# Edits to a minibinder against an EF-Tu/EF1A C-terminal domain protein

The starting design is a helical minibinder of 63 residues that sets its first and third helices against the target, a translation elongation factor EFTu/EF1A C-terminal domain-containing protein from Pseudomonadota. Every structure and binding outcome here comes from computation, not experiment.

Target sequence: MKPDAIINVRFLTTAEGGRNTAVEGQFYACPLFIDNEGFDCRLLLDGRHLELGHACEVAVKFLYRELALPKLAIGKEVLLWEGRTVATGQVVKIGGN

Starting design: SPILEDVYRTIVRLLKKKGLEEELAAFIALYEALIKAGMSSEEIIDLLWRFVESVKEKEEANQ

Folding the sequences together gives this model.
């Protein structure tokens, strides 16, 4: 699987209003927001456990990549959303490299 | 679920843009069946992503 981007992301702690549990498994699907515009995506976890409050780099695939890619720029802020903001981050790389 | 509804609409938009009318009809039928089966939003979203990935793979194989 070839990713569309790599982001550095920190899931908010529960005290910050984030999730009650860490994300883990193969994929995590959610909207990713850039400049208040949402783009459905999946984080490629590869069986990892992403601790709340800890920043890590993760690969991303977009459901409709042609709409999302023009909005990306390295360093651009992104938010992950589950009806509320659950993570914050920045674009590290566009494409898999 | 607003996330599921957004995923559904995005896939419809994507299939229409690609002109994949048979796949669009199959997708709508799949979605309605999953809803009628009472599956959770998370389960449905996963299956919809799998459906889209299979469509993309078939397109790449046909090029």
């Amino acid at each position: 699987m070839k990713p569309d981007a790599i982001i550095n992301v920190r899931f908010l702690t529960t005290a910050e209003g984030g999730r009650n549990t860490a994300v883990e498994g193969q994929f995590y699907a959610c909207p990713l927001f850039i400049d208040n515009e949402g783009f459905d995506c999946r984080l490629l976890l590869d069986g990892r456990h992403l601790e709340l409050g800890h920043a890590c780099e993760v690969a991303v695939k977009f459901l409709y990549r042609e709409l999302a890619l023009p909005k990306l720029a390295i360093g651009k802020e992104v938010l992950l959303w589950e009806g509320r903001t659950v993570a914050t981050g920045q674009v590290v790389k566009i494409g898999g490299n | 679920s607003p996330i599921l509804e957004d995923v559904y609409r995005t896939i419809v938009r994507l299939l229409k843009k690609k002109g994949l009318e048979e796949e669009l009809a199959a997708f709508i039928a799949l979605y309605e069946a999953l809803i009628k089966a009472g599956m959770s939003s998370e389960e449905i979203i996963d299956l919809l992503w799998r459906f889209v990935e299979s469509v993309k793979e078939k397109e790449e194989a046909n090029q």

The target's Leu63 is ringed by the binder's Val7, Thr10 and Ile11 on helix 1 and Trp49 and Val52 on helix 3, and its backbone takes a hydrogen bond from binder Lys56. Helix 1 also runs past the target's Pro31, Asp40 and Tyr64. Each step edits the baseline, meaning the best design so far, and is compared with it.

## Step 1: W49A and E53W

Binder Trp49 lies against the target's Cys41, Arg42, Phe62 and Leu63, while binder Glu53 only grazes target Arg42 and Lys61. With W49A and E53W, predicted binding weakens. No reliable pose emerges. Alanine probably leaves a gap that a tryptophan one turn away cannot fill, though either edit could be responsible.

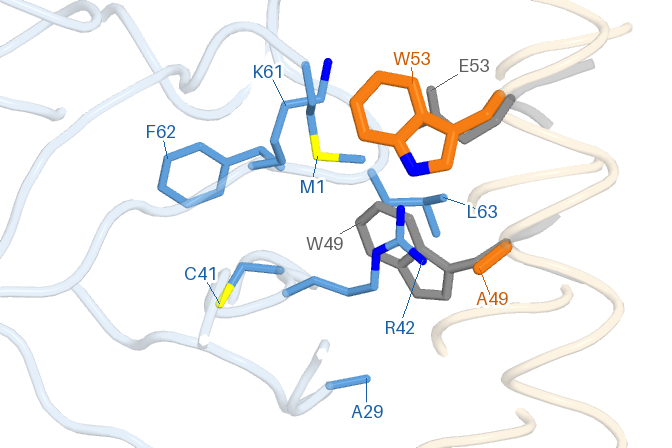
W49A and E53W laid onto the baseline pose, with old side chains gray, new ones orange and target residues, including Arg42, Phe62 and Leu63, blue. Only one of the repeated predictions is pictured each time, with dashes for its possible hydrogen bonds; a bond that most other predictions lack is treated as absent in the text.

## Step 2: W49Q and V52F

The binder's Trp49 and Val52 both touch target Leu63. Once W49Q and V52F are introduced, the design is predicted to become a much weaker binder. Its placement is uncertain, but lost aromatic surface at position 49, crowding at position 52, or both could explain the drop.

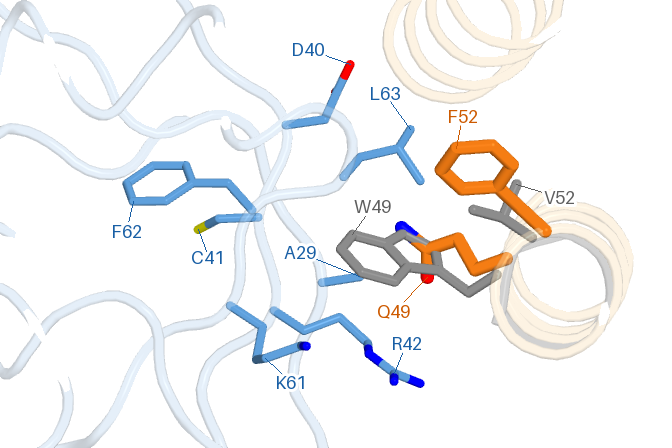
W49Q and V52F overlaid on the baseline pose beside target Cys41, Arg42, Phe62 and Leu63.

## Step 3: D6R

On helix 1, binder Asp6 sits near another negative charge, target Asp40. The sequence containing D6R is predicted to bind far more tightly and becomes the baseline. Arg6 forms a salt bridge with target Asp40, rests against Pro31 and Gly38, and hydrogen-bonds to the Gly38 backbone. Binder Pro2 also gains contact with target Trp81. Turning repulsion into attraction is the likely main benefit.

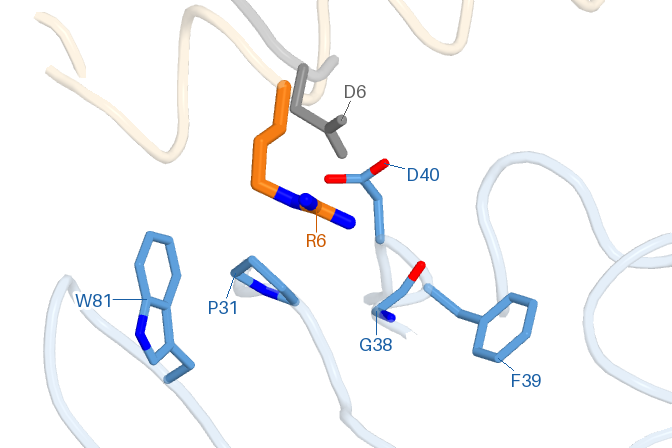
D6R with target Pro31, Gly38, Asp40 and Trp81.

## Step 4: V52S

Binder Val52 offers a small hydrophobic surface to target Leu63. With V52S, modelled binding weakens sharply. There is no dependable pose to inspect, but serine is probably too small and polar to cover the leucine.

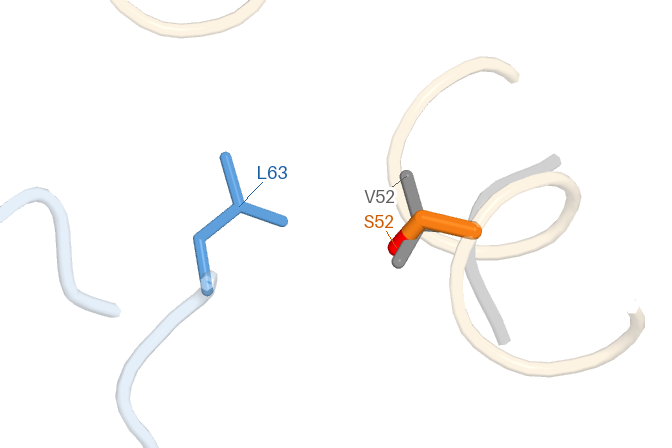
V52S beside target Leu63.

## Step 5: I45V and V52L

On the binder's helix 3, Ile45 just brushes target Ala29, and Val52 meets target Leu63. Once I45V and V52L are introduced, the design is expected to be a far weaker binder. The complex is poorly defined. Leucine is hydrophobic like valine but may fit badly, although trimming Ile45 could also contribute.

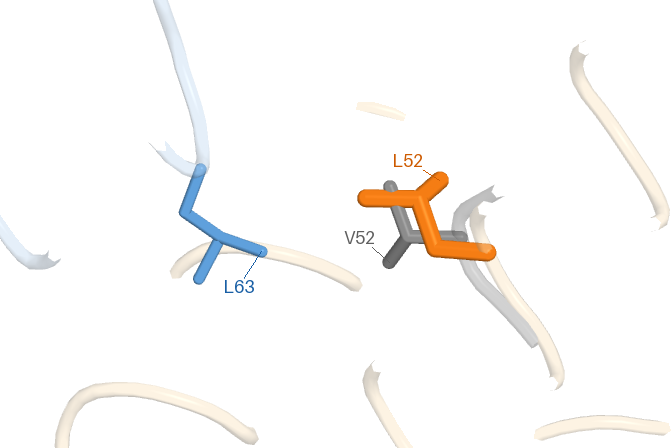
V52L next to target Leu63.

## Step 6: V52M

This edit replaces the binder's branched Val52, against target Leu63, with a longer, flexible side chain. The sequence containing V52M is predicted to bind much more loosely. It cannot be placed with confidence, but the result suggests that size and shape matter here as well as hydrophobicity.

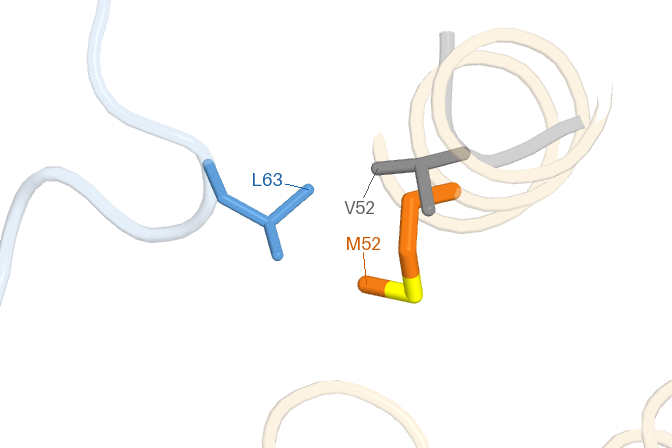
V52M with target Leu63.

## Step 7: I3V and E53R

In the baseline, binder Ile3 touches target Pro31 and Glu82, and binder Glu53 has no consistent partner. With I3V and E53R, computed binding weakens greatly. No trustworthy pose shows why. Valine may give up useful packing, or arginine may be repelled by the target's nearby Arg42 and Lys61.

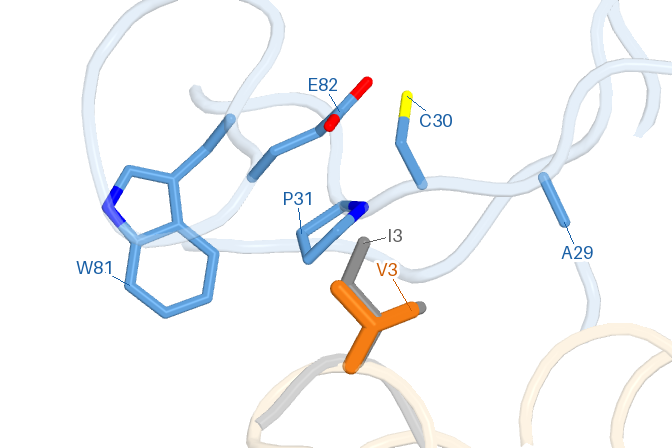
I3V superimposed on the baseline pose near target Pro31 and Glu82.

## Step 8: D46Y and E53I

Binder Asp46 makes only glancing contact with target Arg42, and binder Glu53 makes none that persists. Once D46Y and E53I are introduced, the design becomes a much weaker binder in the prediction. Its position is unresolved. Removing two acidic residues from helix 3 may reduce its attraction to a basic part of the target.

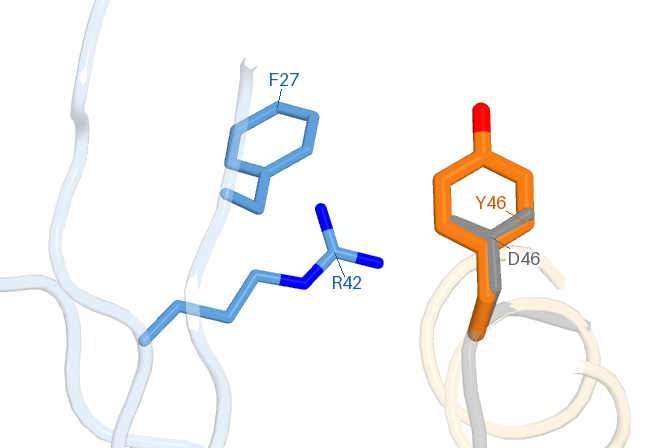
D46Y laid onto the baseline pose near target Phe27 and Arg42.

## Step 9: I3T and T10N

Binder Ile3 contacts target Pro31 and Glu82, while binder Thr10 hydrogen-bonds to target Asp40 and leans on Leu63 and Tyr64. The sequence containing I3T and T10N is expected to bind far more loosely. No clear pose results. Both edits exchange nonpolar surface for polar groups, which plausibly undermines the packing of helix 1.

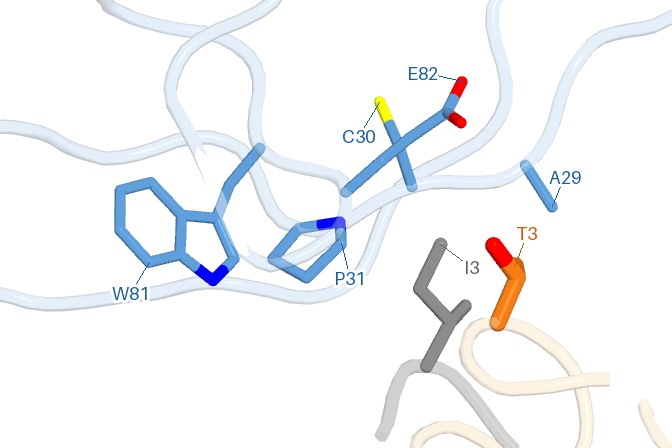
I3T among target Ala29, Pro31 and Glu82.

## Step 10: R6K

Binder Arg6 engages the target's Pro31, Gly38 and Asp40. With R6K, predicted binding falls steeply, although the charge is preserved. The new contacts are uncertain, but lysine's single amino group probably cannot serve both Asp40 and the Gly38 backbone as arginine's broad guanidinium group does.

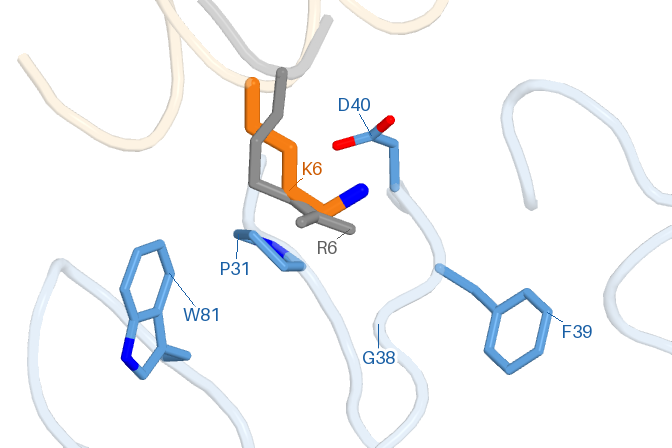
R6K near target Pro31, Gly38 and Asp40.

## Step 11: P2N and V7L

Binder Pro2 rests on target Trp81, and binder Val7 on target Leu63. Once P2N and V7L are introduced, the design is predicted to be a far weaker binder. Asn2 finds no stable partner, while Leu7 still reaches Leu63. Binder Thr10 loses its packing against target Leu63 and Tyr64, as does binder Arg6 against target Gly38. The binder's Lys18 and Lys56 pick up Tyr64, apparently without compensating. The larger leucine may shift helix 1, and losing Trp81 may add to the cost.

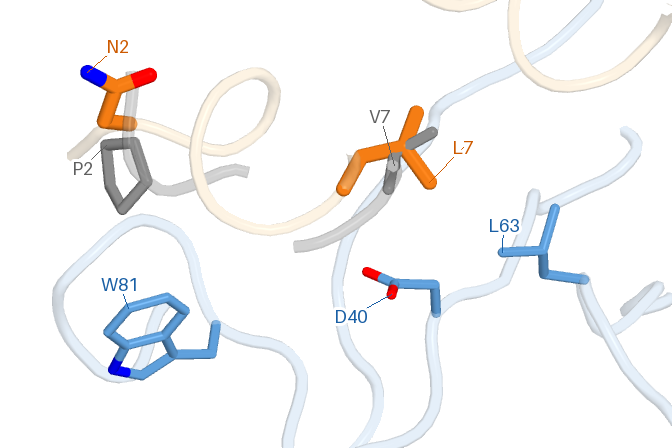
P2N and V7L with target Asp40, Leu63 and Trp81.

## Step 12: P2Y and V7N

These edits again replace the binder's Pro2 and Val7, which touch target Trp81 and Leu63 respectively. The sequence containing P2Y and V7N is predicted to bind more tightly, and both edits join D6R in the baseline. Tyr2 lies against target Pro31 and Trp81 and hydrogen-bonds to the latter, while Asn7 keeps the Leu63 contact. Binder Ile3 moves from target Pro31 and Glu82 to Ala29, and binder Arg6 stops packing against target Gly38. The tyrosine's wider reach may help, but this step does not separate the edits.

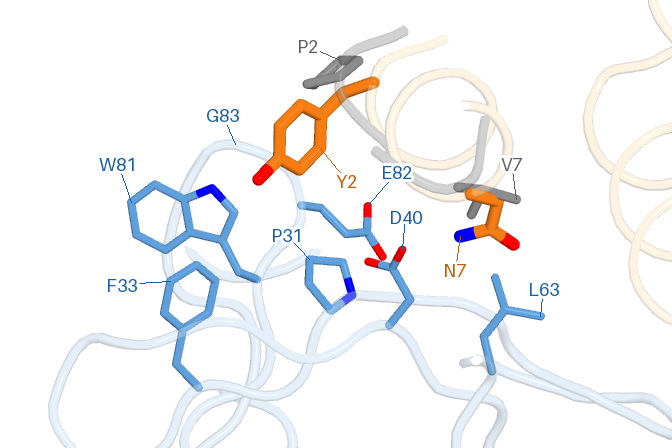
P2Y and V7N with target Pro31, Asp40, Leu63 and Trp81.

## Step 13: N7V

Binder Asn7, against target Leu63, returns to valine while binder Tyr2 stays. With N7V, modelled binding weakens. Valine also touches Leu63, but Tyr2 loses target Pro31, and binder Ile3 slips back from target Ala29 to Pro31 and Glu82. Asparagine thus contributes in its own right, perhaps by influencing how the start of helix 1 sits.

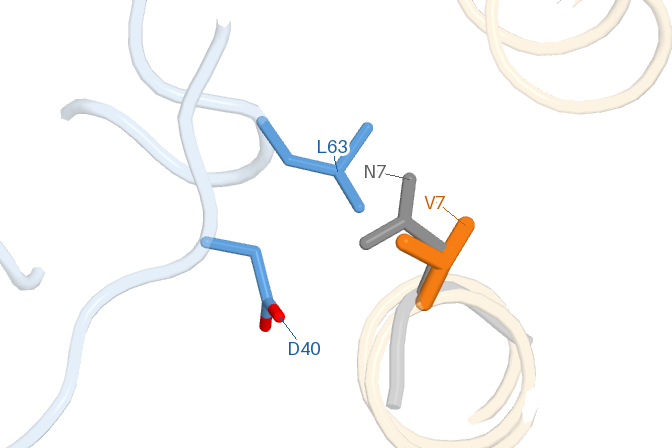
N7V beside target Asp40 and Leu63.

## Step 14: K17E and R50E

Binder Lys17 on helix 1 scarcely reaches target Tyr64, and binder Arg50 on helix 3 has no lasting target contact. Once K17E and R50E are introduced, the design is predicted to become a tighter binder, and both are carried forward. Glu17 packs against Tyr64 and hydrogen-bonds to it, while Glu50 remains unengaged.

Elsewhere, binder Lys18 gains a salt bridge to target Glu66, and binder Lys56 a hydrogen bond to the backbone of target Phe62. Binder Asp46 loses a salt bridge to target Arg42. The contacts suggest a role for Glu17, but neither edit is tested alone.

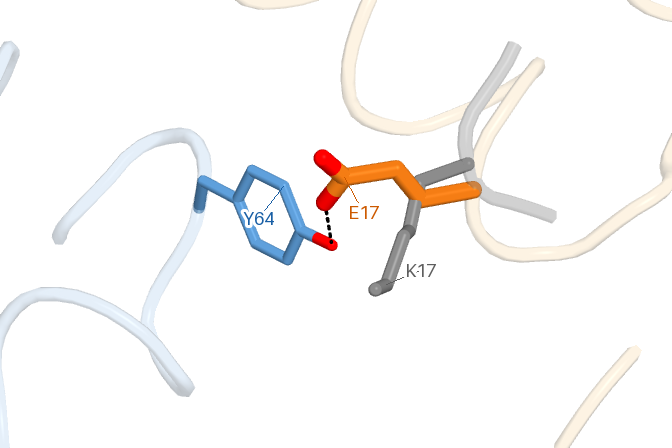
K17E next to target Tyr64.

## Step 15: V52F

Binder Val52 still sits against target Leu63. The sequence containing V52F is computed to bind much more loosely. Phe52 keeps that contact, but binder Asn7 loses target Leu63 and a hydrogen bond to Asp40, and binder Thr10 leaves target Tyr64. The ring probably crowds helix 1 out of position, outweighing new contacts from the binder's Tyr2, Lys18 and Asp46.

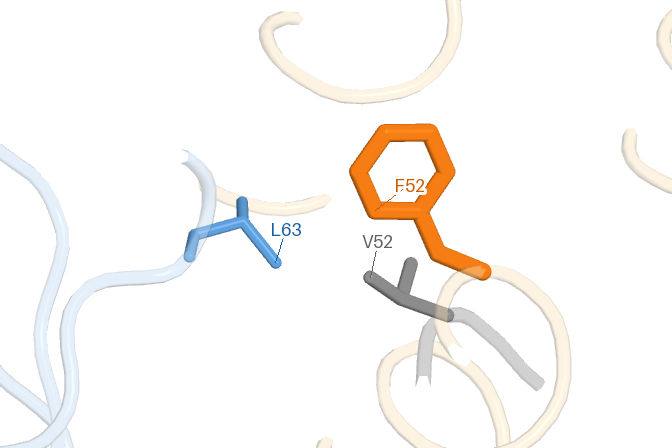
V52F against target Leu63.

## Step 16: R6N

Binder Arg6 touches target Pro31, pairs with Asp40 and bonds to the Gly38 backbone. With R6N, predicted binding weakens severely. Asn6 only skims Pro31 and Asp40, presumably because it is short and uncharged. Binder Asn7 loses its Asp40 hydrogen bond, and the binder's Arg13 and Glu17 no longer pack against target Tyr64. Regained polar contacts from the binder's Tyr2 and Asp46 evidently fall short of replacing them.

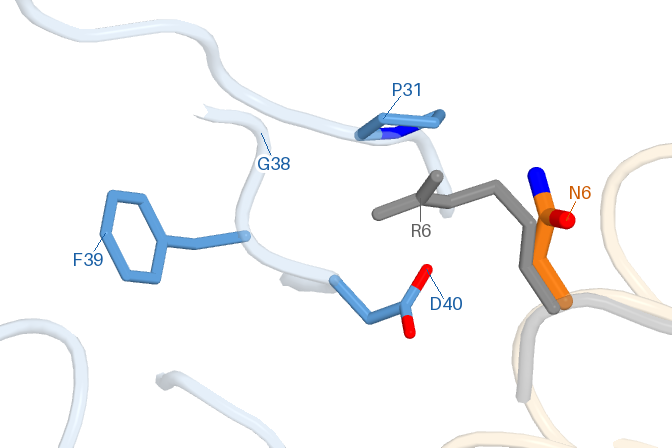
R6N with target Pro31, Gly38 and Asp40.

## Step 17: N7V and E53D

In this baseline, binder Asn7 hydrogen-bonds to target Asp40 and touches Leu63, and binder Glu53 forms a salt bridge with target Lys61. Once N7V and E53D are introduced, the design is expected to be a weaker binder. Val7 retains only Leu63, the shorter Asp53 pairs with target Arg42 instead, and binder Ile3 loses target Ala29. N7V alone is unfavorable in step 13 and may account for the decline, leaving the effect of E53D unclear.

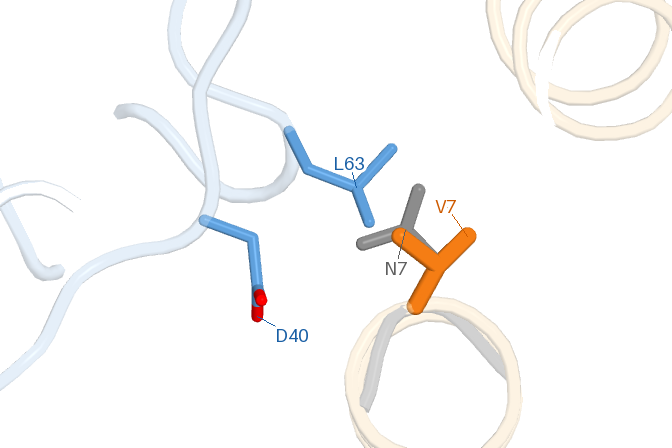
N7V near target Asp40 and Leu63.

## The final design

The best design overall comes from step 14 and carries P2Y, D6R, V7N, K17E and R50E. It is predicted to bind far more tightly than the start, and its interface is modelled with confidence.

Final sequence: SYILERNYRTIVRLLKEKGLEEELAAFIALYEALIKAGMSSEEIIDLLWEFVESVKEKEEANQ

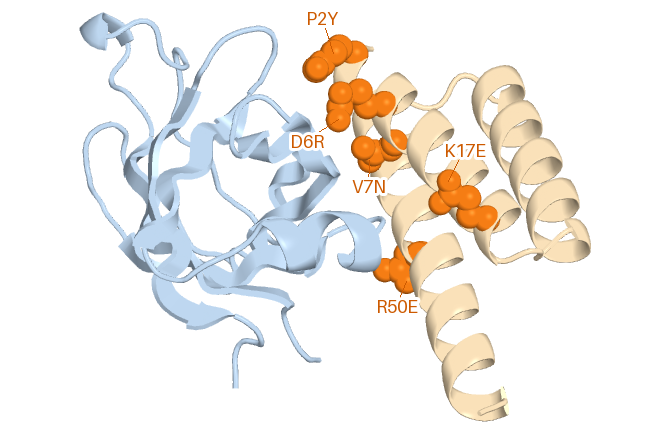
The whole final complex, with the target pale blue, the binder pale orange and side chains that differ from the start as orange spheres.

## What this target wants from a binder

The predictions favor a closely fitted surface around target Leu63. On helix 3, that means valine at binder position 52, with Trp49 spanning the neighboring strands, although the tryptophan is only ever changed alongside another edit. The binder's Asn7, Thr10 and Ile11 complete the enclosure, and Lys56 holds the target backbone.

Around target Asp40, they favor positive charge and hydrogen-bond donors: arginine at binder position 6, supported by Asn7 and Thr10. Toward the edges, the preferred design places Tyr2 on target Pro31 and Trp81, Glu17 on target Tyr64, Lys18 by target Glu66 and Glu53 by target Lys61, though their individual contributions are not established.

The predictions argue against aspartate, asparagine or even lysine at binder position 6, valine in place of Asn7, and serine, methionine or phenylalanine at position 52. More tentatively, the paired edits caution against shrinking the binder's Ile3 or Trp49, or removing its acidic residues at positions 46 and 53.